User: The target is a helix-turn-helix transcriptional regulator from Actinomycetes, with this sequence: MSRLLAMIDEYRDAHGQPSDASIARAIGIAPQTLNSWRKRGMRKLPNQETLRELARFLKRSEADVLYAAGVDTGYIIETEADPAADAAEAG

The starting binder is this nanobody: QVQLQESGGGLVQAGGSLRLSCAASGNISSFDVMGWYRQAPGKEREFVAAIFNNGSTVYADSVKGRFTISRDNAKNTVYLQMNSLKPEDTAVYYCASAPPGYWGQGTQVTVSS

In silico complex, binder last:
Amino acid sequence: MSRLLAMIDEYRDAHGQPSDASIARAIGIAPQTLNSWRKRGMRKLPNQETLRELARFLKRSEADVLYAAGVDTGYIIETEADPAADAAEAG
Amino acid sequence: QVQLQESGGGLVQAGGSLRLSCAASGNISSFDVMGWYRQAPGKEREFVAAIFNNGSTVYADSVKGRFTISRDNAKNTVYLQMNSLKPEDTAVYYCASAPPGYWGQGTQVTVSS
């Protein structure tokens, strides 16, 4: 499950289930972008403005949002059972 | 292909400080993120800190307030300043970049009580 989408869904649950379209507008992205995150996952880290608007909208720190997006995109690896395998692949 | 080389590890007493460096053979501004991970014997590799291209930083809860990640694009180097070290910080520390994903060979940090 996406960490960032879970943060958004927690907000929705706490605020009367606002639509994804209304949330996308509030944070300055196209509704299709949020839909793509849900259907295909987040492929690229959102730009700085989007991360800032997410943090403001969700009432979370920019660091929390950035960490969640980093994990969702694979830019941040929280833990790894076999870290030596990734080092070999890089070569 | 970018190679990452860590340095600055060593033996230090609890409460001490170390500064790790990660020198890249290529232009680090081409990555969206660079970061530090660590692996203690018999444990999974875990996230420590990351610095993004825009300068934003994130830290694992276990190191917040004690560790500081920074970068010097002119030197193609990322740093991890580790203060108030604890025996629990003992691990091999790896530098990593993304995208694409590259890893260094690791540098040993040992904190004695």

Where do they meet?

Reply: All structures and binding effects here are computed, not measured. Numbering is sequential along each chain, not by an antibody scheme.

The site spans target helices and an adjoining loop. The binder's Asp32 and Val33 in CDR1, and Ala98 and Pro99 in CDR3, gather around target Tyr75. In CDR2, Phe52, Asn54 and Val58 cover target Leu45, Gln48, Ala63, Leu66, Tyr67 and Ile76. Framework residues, including Tyr37, Glu44, Arg45 and Phe47, line the target loop from Ile76 to Glu80.

User: Take each mutation in the binder and compare it with the incumbent, the best design so far. Would Tyr102 to Arg be a gain or a loss for binding?

Reply: A predicted loss. Tyr102, in CDR3, only grazes target Ala90. Arginine finds no lasting partner, and the binder shifts on the target, though so little contact hardly explains why. The starting design remains the incumbent.

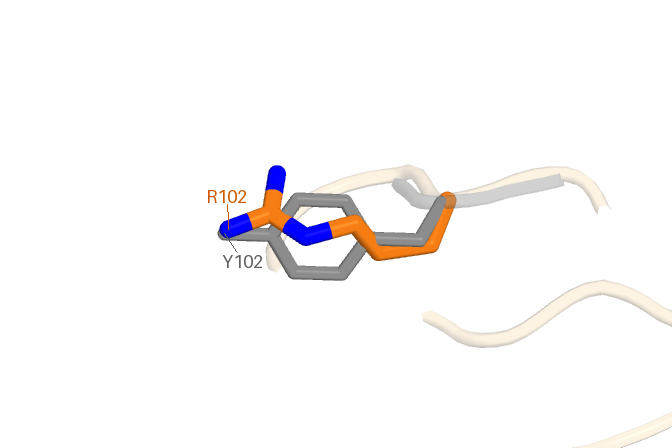
Tyr102 to Arg, with the old binder laid onto the new pose, the old side chain gray and the new one orange; target residues, blue in these close-ups, are too distant to appear. Throughout, dashed lines are the polar contacts of just the one model drawn; the description keeps to bonds found in a majority of the models.

User: Would Gly101 to Arg make a stronger or a weaker candidate?

Reply: Much stronger, the predictions suggest. This CDR3 glycine has no steady contact with the target. Arginine hydrogen-bonds to the backbone of target Gly74 and Tyr75 and lies against Ile77. Its long side chain, tipped with hydrogen-bond donors, probably suits the exposed backbone of this loop. Although binder Asn54 stops packing against target Gln48, this mutant becomes the incumbent.

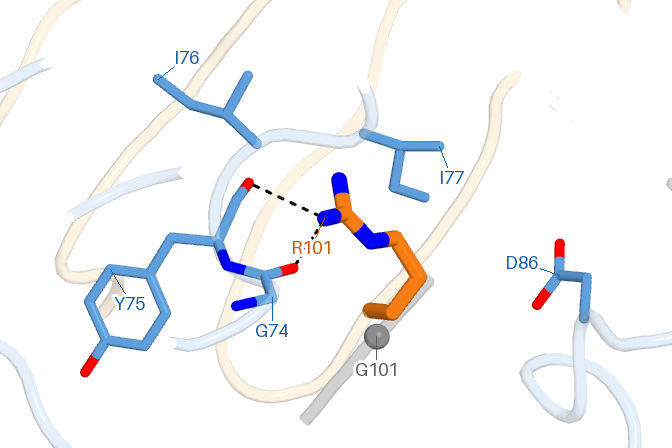
Gly101 to Arg, with target Gly74, Tyr75, Ile76 and Ile77.

User: With Arg101 to Lys and Tyr102 to Trp together, does it bind more tightly or more loosely?

Reply: Far more loosely, by prediction. No reliable placement emerges, so nothing can be said of new contacts. The mutant gives up arginine's bonding to the target loop and enlarges a neighbor that has no stable contact. This pair alone cannot show which matters.

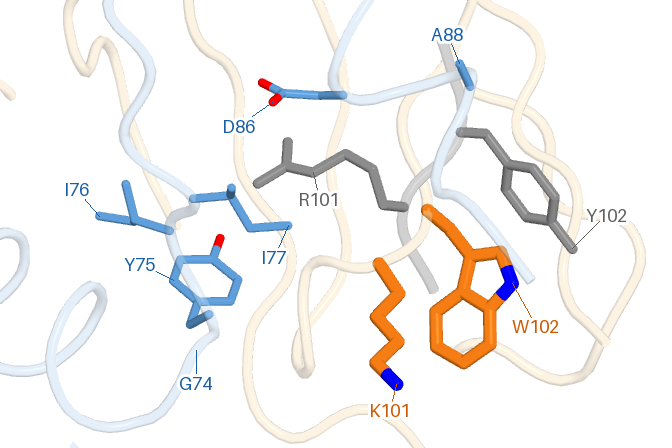
Arg101 to Lys and Tyr102 to Trp, with target Gly74 through Ile77.

User: Is the Arg101 to Leu mutant a weaker or a stronger partner?

Reply: Weaker, as modelled. Leucine still rests on target Ile77, but its side chain cannot hydrogen-bond to Gly74 and Tyr75. Nonpolar contact alone apparently falls short of what arginine offers.

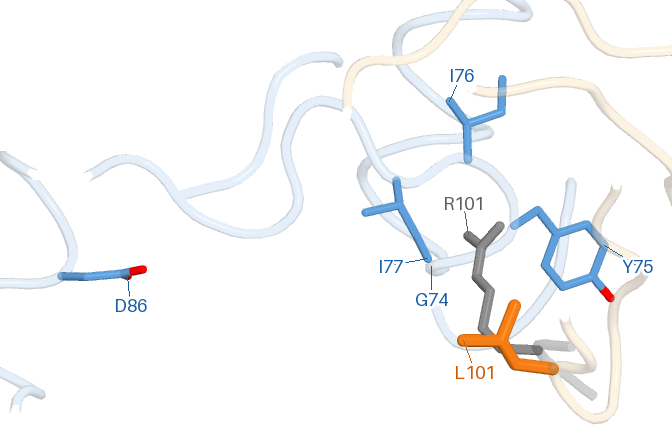
Arg101 to Leu, with target Gly74, Tyr75, Ile76 and Ile77.

User: Does combining Ser56 to Ala with Arg101 to Tyr enhance binding?

Reply: No, it sharply reduces predicted binding. In CDR2, Ser56 brushes target Gln48 and Leu66, while alanine brushes only Leu66. Tyr101 keeps the hydrogen bonds to Gly74 and Tyr75 and the contact with Ile77, and binder Phe52 now reaches Tyr75. These contacts do not account for so large a drop.

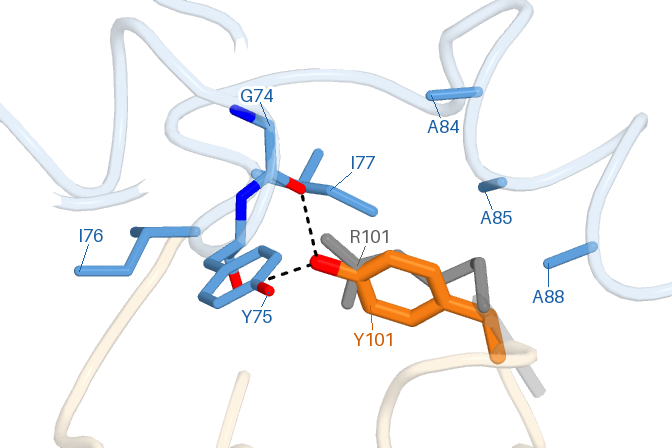
Arg101 to Tyr in the double mutant, with target Gly74 through Ile77.

User: Does Arg101 to Lys on its own improve the fit at the interface?

Reply: No, computed binding worsens greatly. Again the binder has no convincing position, so lysine does this even without Trp102. It keeps the positive charge but replaces arginine's broad guanidinium with a single amino group, which may be less able to span the backbone of target Gly74 and Tyr75.

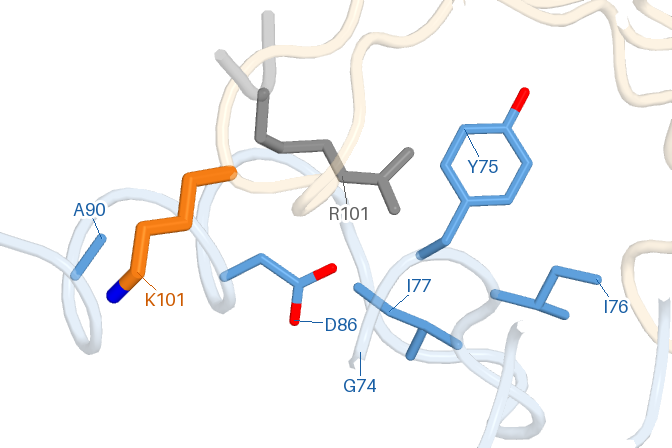
Arg101 to Lys, with target Gly74, Tyr75, Ile76 and Ile77.

User: Would Arg101 to Tyr alone be a gain or a loss?

Reply: A predicted loss. Tyrosine engages the same target residues as arginine, hydrogen bonds included, and binder Phe52 picks up Tyr75. Making those bonds is evidently not enough, and arginine's shape and charge may matter together. The drop is milder than with Ala56 alongside, suggesting that alanine carries its own cost.

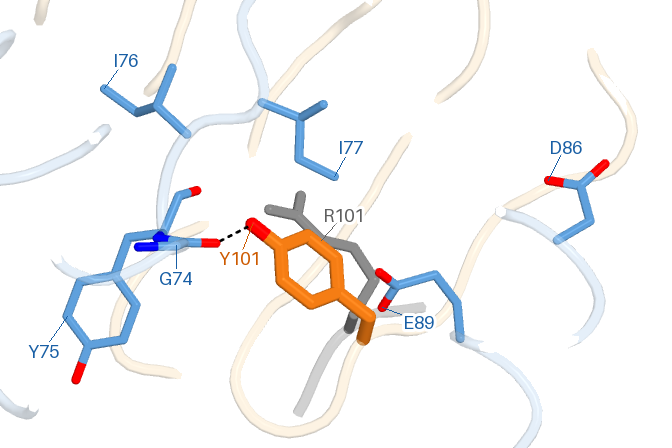
Arg101 to Tyr alone, with target Gly74 through Ile77.

User: Would Val33 to Arg with Val58 to Leu be a stronger or a weaker candidate?

Reply: Much weaker, the modelling suggests, with no trustworthy arrangement of the complex. In the incumbent, Val33 touches target Tyr75, and Val58 sits against Ala63, Leu66 and Tyr67. A long charged side chain at the first site or extra bulk at the second could be disruptive, but their effects cannot be separated.

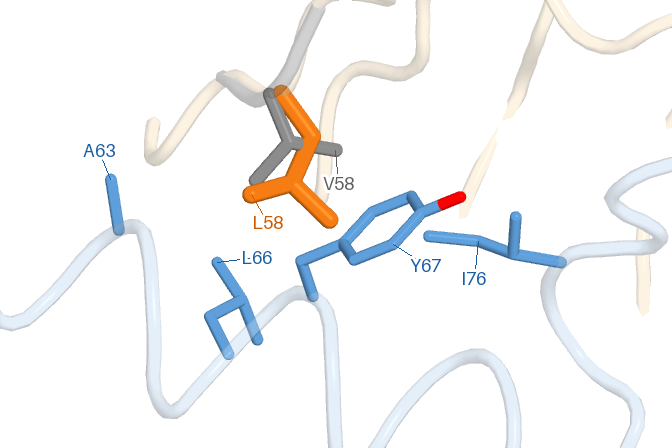
Val58 to Leu, laid onto the earlier pose, with target Ala63, Leu66, Tyr67 and Ile76.

User: Does Thr57 to Tyr with Ala98 to Trp bind more tightly or more loosely?

Reply: Much more loosely, according to the prediction, which leaves its placement uncertain. Thr57 in CDR2 only skims target Ala63, and Ala98 in CDR3 skims Tyr75. Both become large aromatics, so crowding is plausible at either site.

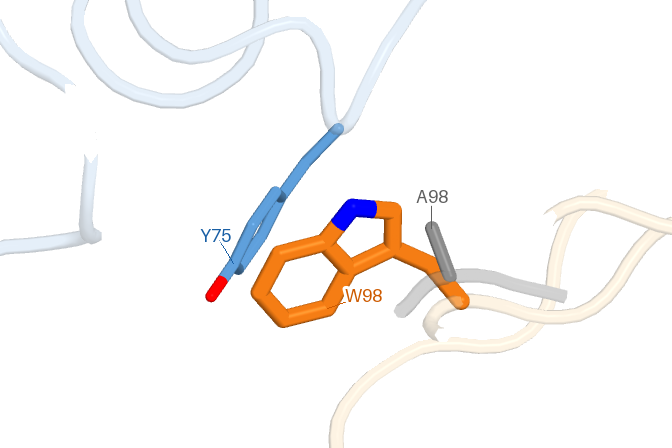
Ala98 to Trp, laid onto the earlier pose, with target Tyr75.

User: Do Asp32 to Asn and Val58 to Asp make a weaker or a stronger partner?

Reply: A far weaker one is predicted, with no dependable binding mode. Asp32 hydrogen-bonds to target Tyr75, and asparagine removes its charge. Asp58 brings a charge to the nonpolar patch at target Ala63, Leu66 and Tyr67, where shedding water would be costly. Either could contribute.

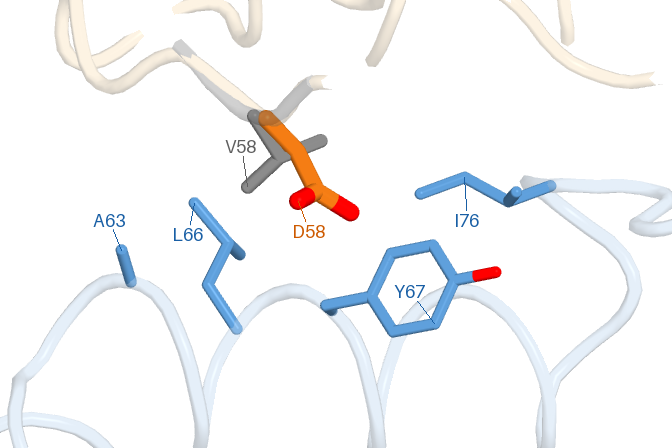
Val58 to Asp, laid onto the earlier pose, with target Ala63, Leu66, Tyr67 and Ile76.

User: Does Val33 to Phe enhance binding?

Reply: No, it reduces computed binding. Phenylalanine keeps valine's contact with target Tyr75 and adds Ile76. Touching more of the target need not mean fitting better, and the rigid ring may be awkward here.

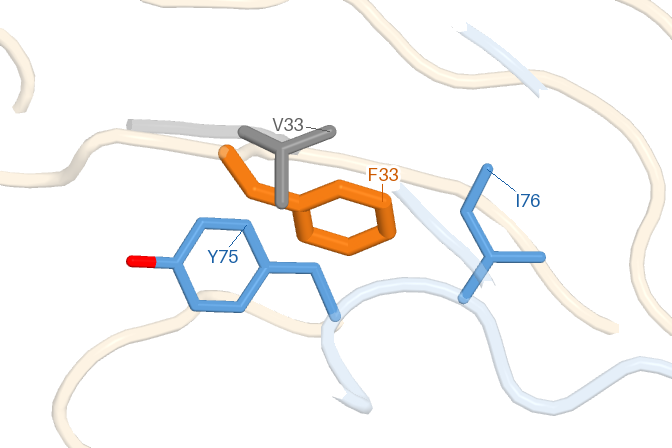
Val33 to Phe, with target Tyr75 and Ile76.

User: Do Val33 to Leu and Asn54 to Leu together improve the fit?

Reply: Yes, predicted binding improves. Leu33 stays against target Tyr75. Asn54, which hydrogen-bonds to target Gln48 in the incumbent, gives way to a leucine that bonds to Gln48 through the backbone and packs against both Gln48 and Arg52. Such polar residues have carbon-rich stems that a leucine can cover.

Binder Ala98 also settles against Tyr75, while Phe52 loses target Ile76 and Val58 loses Leu66. Neither mutation can take sole credit, and both go into the new incumbent.

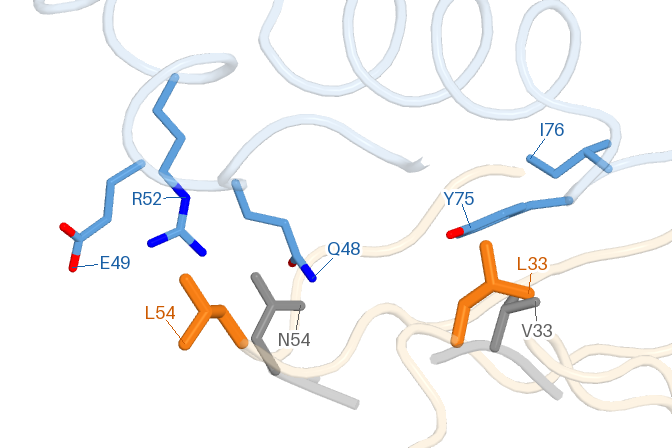
Asn54 to Leu and Val33 to Leu, with target Gln48, Glu49, Arg52, Tyr75 and Ile76.

User: Would Leu54 to Ile be a gain or a loss?

Reply: A loss, as computed. Isoleucine still touches target Gln48 but loses the backbone hydrogen bond and the contact with Arg52. The two side chains are the same size, so branching closer to the backbone is the likely problem.

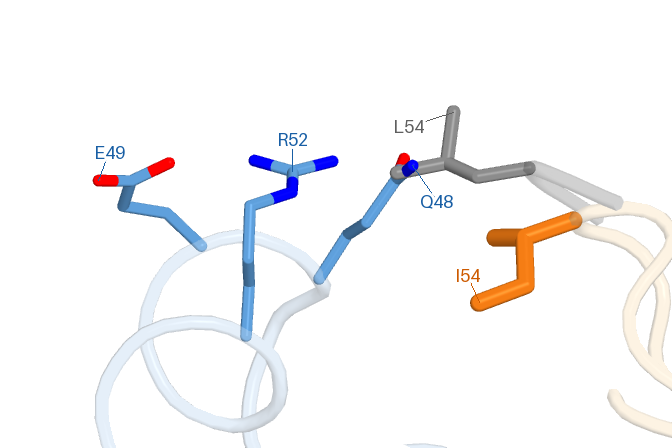
Leu54 to Ile, with target Gln48, Glu49 and Arg52.

User: Would Ser56 to Val make a stronger or a weaker candidate?

Reply: Stronger, by prediction. In the incumbent, Ser56 hydrogen-bonds to target Arg52. Valine trades that for packing against Glu62, Ala63 and Leu66, seemingly filling space on the helix that serine or alanine leaves open. Binder Asn53 gains a backbone hydrogen bond to Gln48, while Arg101 loses its contact with Ile77. This is the new incumbent.

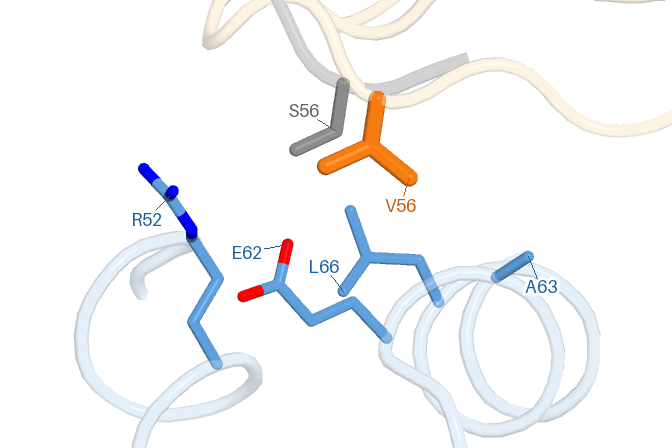
Ser56 to Val, with target Arg52, Glu62, Ala63 and Leu66.

User: With Val56 to Leu, does it bind more tightly or more loosely?

Reply: Far more loosely, as modelled. Leucine keeps target Glu62 but leaves Ala63 and Leu66 for Gln48 and Leu51. Binder Asp32 and Asn53 lose their backbone hydrogen bonds to Gln48, and Asp32 also leaves Leu45. New contacts with Tyr75 and Leu51 do not compensate. Leucine seems too long for valine's niche.

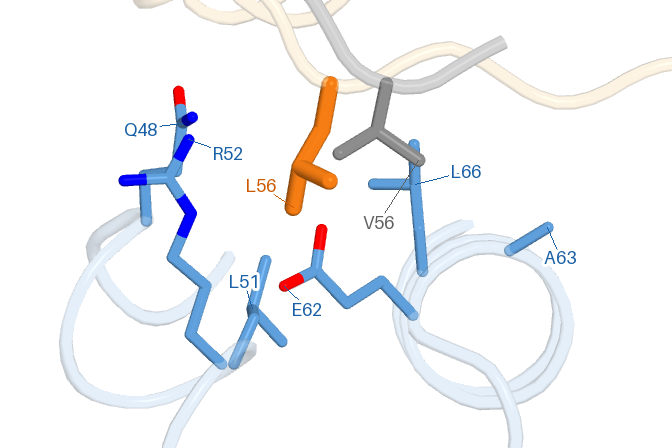
Val56 to Leu, with target Gln48, Leu51, Glu62, Ala63 and Leu66.

User: In this incumbent, does Arg101 to Tyr give a weaker or a stronger partner?

Reply: Much weaker, the predictions indicate. Tyrosine packs against target Tyr75 and Ile77 and bonds to the Tyr75 backbone, but no longer to Gly74. Elsewhere, binder Asp32 loses Leu45, Asn53 its bond to Gln48, and Ala98 its contact with Tyr75. The ring appears to unsettle the wider interface.

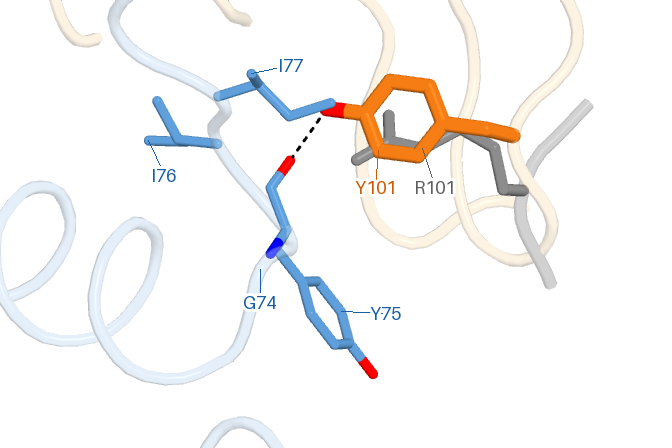
Arg101 to Tyr, with target Gly74, Tyr75, Ile76 and Ile77.

User: Does Leu33 to Ile with Pro99 to Phe enhance binding?

Reply: No, predicted binding falls steeply, and no credible complex emerges. In the incumbent, Leu33 now lies against target Ile76 and Pro99 against Tyr75. Isoleucine moves a branch toward the backbone, while phenylalanine adds bulk and removes proline's restraint on CDR3. The blame cannot be divided.

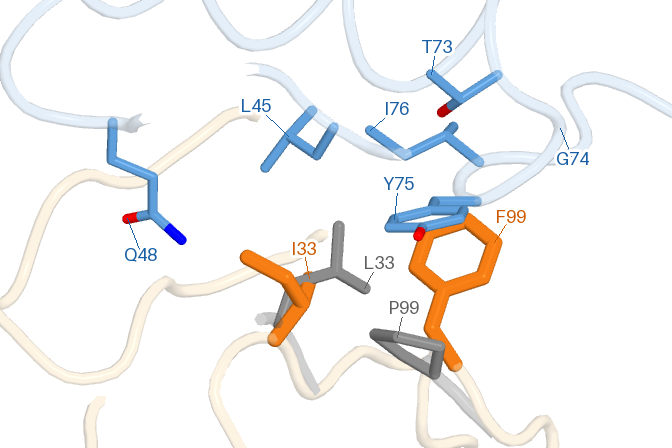
Pro99 to Phe and Leu33 to Ile, laid onto the earlier pose, with target Leu45, Gln48, Tyr75 and Ile76.

User: Does Val58 to Thr improve the fit?

Reply: No, computed binding worsens greatly. Threonine keeps target Ala63 and Tyr67, adds Leu66 and hydrogen-bonds to the Ala63 backbone. Binder Leu33 and Phe52 gain contacts too. Yet Asp32 and Asn53 lose their backbone bonds to Gln48, and Asp32 loses Leu45. A hydroxyl in this nonpolar patch may pull the binder out of its preferred alignment.

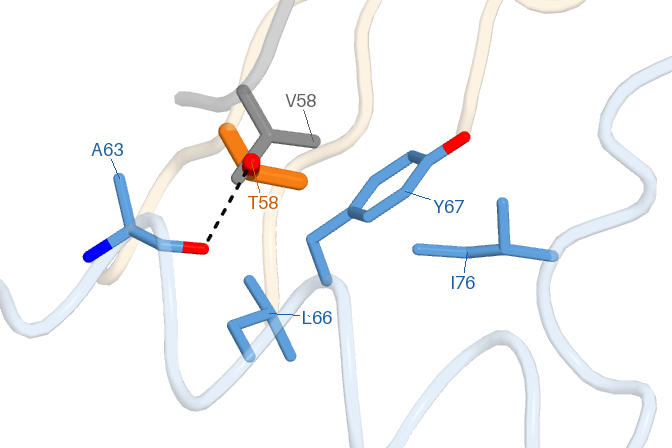
Val58 to Thr, with target Ala63, Leu66, Tyr67 and Ile76.

User: Which design comes out best overall?

Reply: The one carrying Val33 to Leu, Asn54 to Leu, Ser56 to Val and Gly101 to Arg. It is predicted to bind far better than the start, and its interface is modelled with confidence.

Its sequence is: QVQLQESGGGLVQAGGSLRLSCAASGNISSFDLMGWYRQAPGKEREFVAAIFNLGVTVYADSVKGRFTISRDNAKNTVYLQMNSLKPEDTAVYYCASAPPRYWGQGTQVTVSS

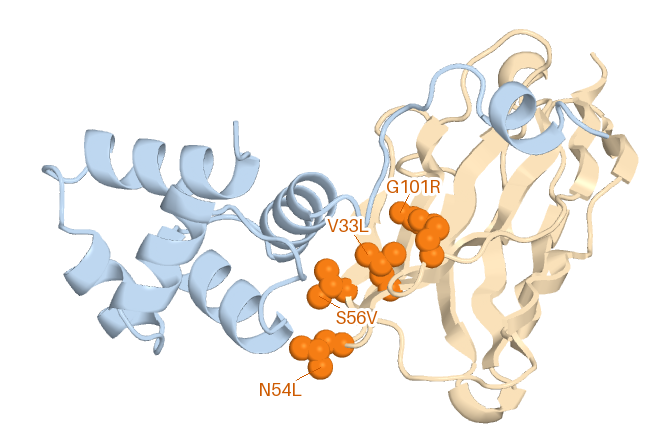
The whole final complex, with the target pale blue, the binder pale orange and the side chains that differ from the start as orange spheres.

User: What does this target want from a binder?

Reply: The predictions favor arginine at binder position 101, bonding to the backbone of target Gly74 and Tyr75. Lysine, leucine and tyrosine all fall short there.

On the target helices, they favor closely sized nonpolar side chains: Leu54 over Gln48, Glu49 and Arg52, Val56 against Glu62, Ala63 and Leu66, and Val58 against Ala63 and Tyr67. Leu33, favored together with Leu54, meets Ile76, while binder Asp32, Ala98 and Pro99 surround Tyr75. Binder Phe52 and the framework's Tyr37, Glu44, Arg45 and Phe47 also carry the interface, though no mutant tests them.

The predictions argue against Phe33, Ile54, Leu56, Thr58 and Arg102, and against changes that disturb the backbone hydrogen bonds from binder Asp32, Asn53 and Leu54 to target Gln48. Extra bulk near Tyr75 also looks risky, since shape seems to matter more here than added contact.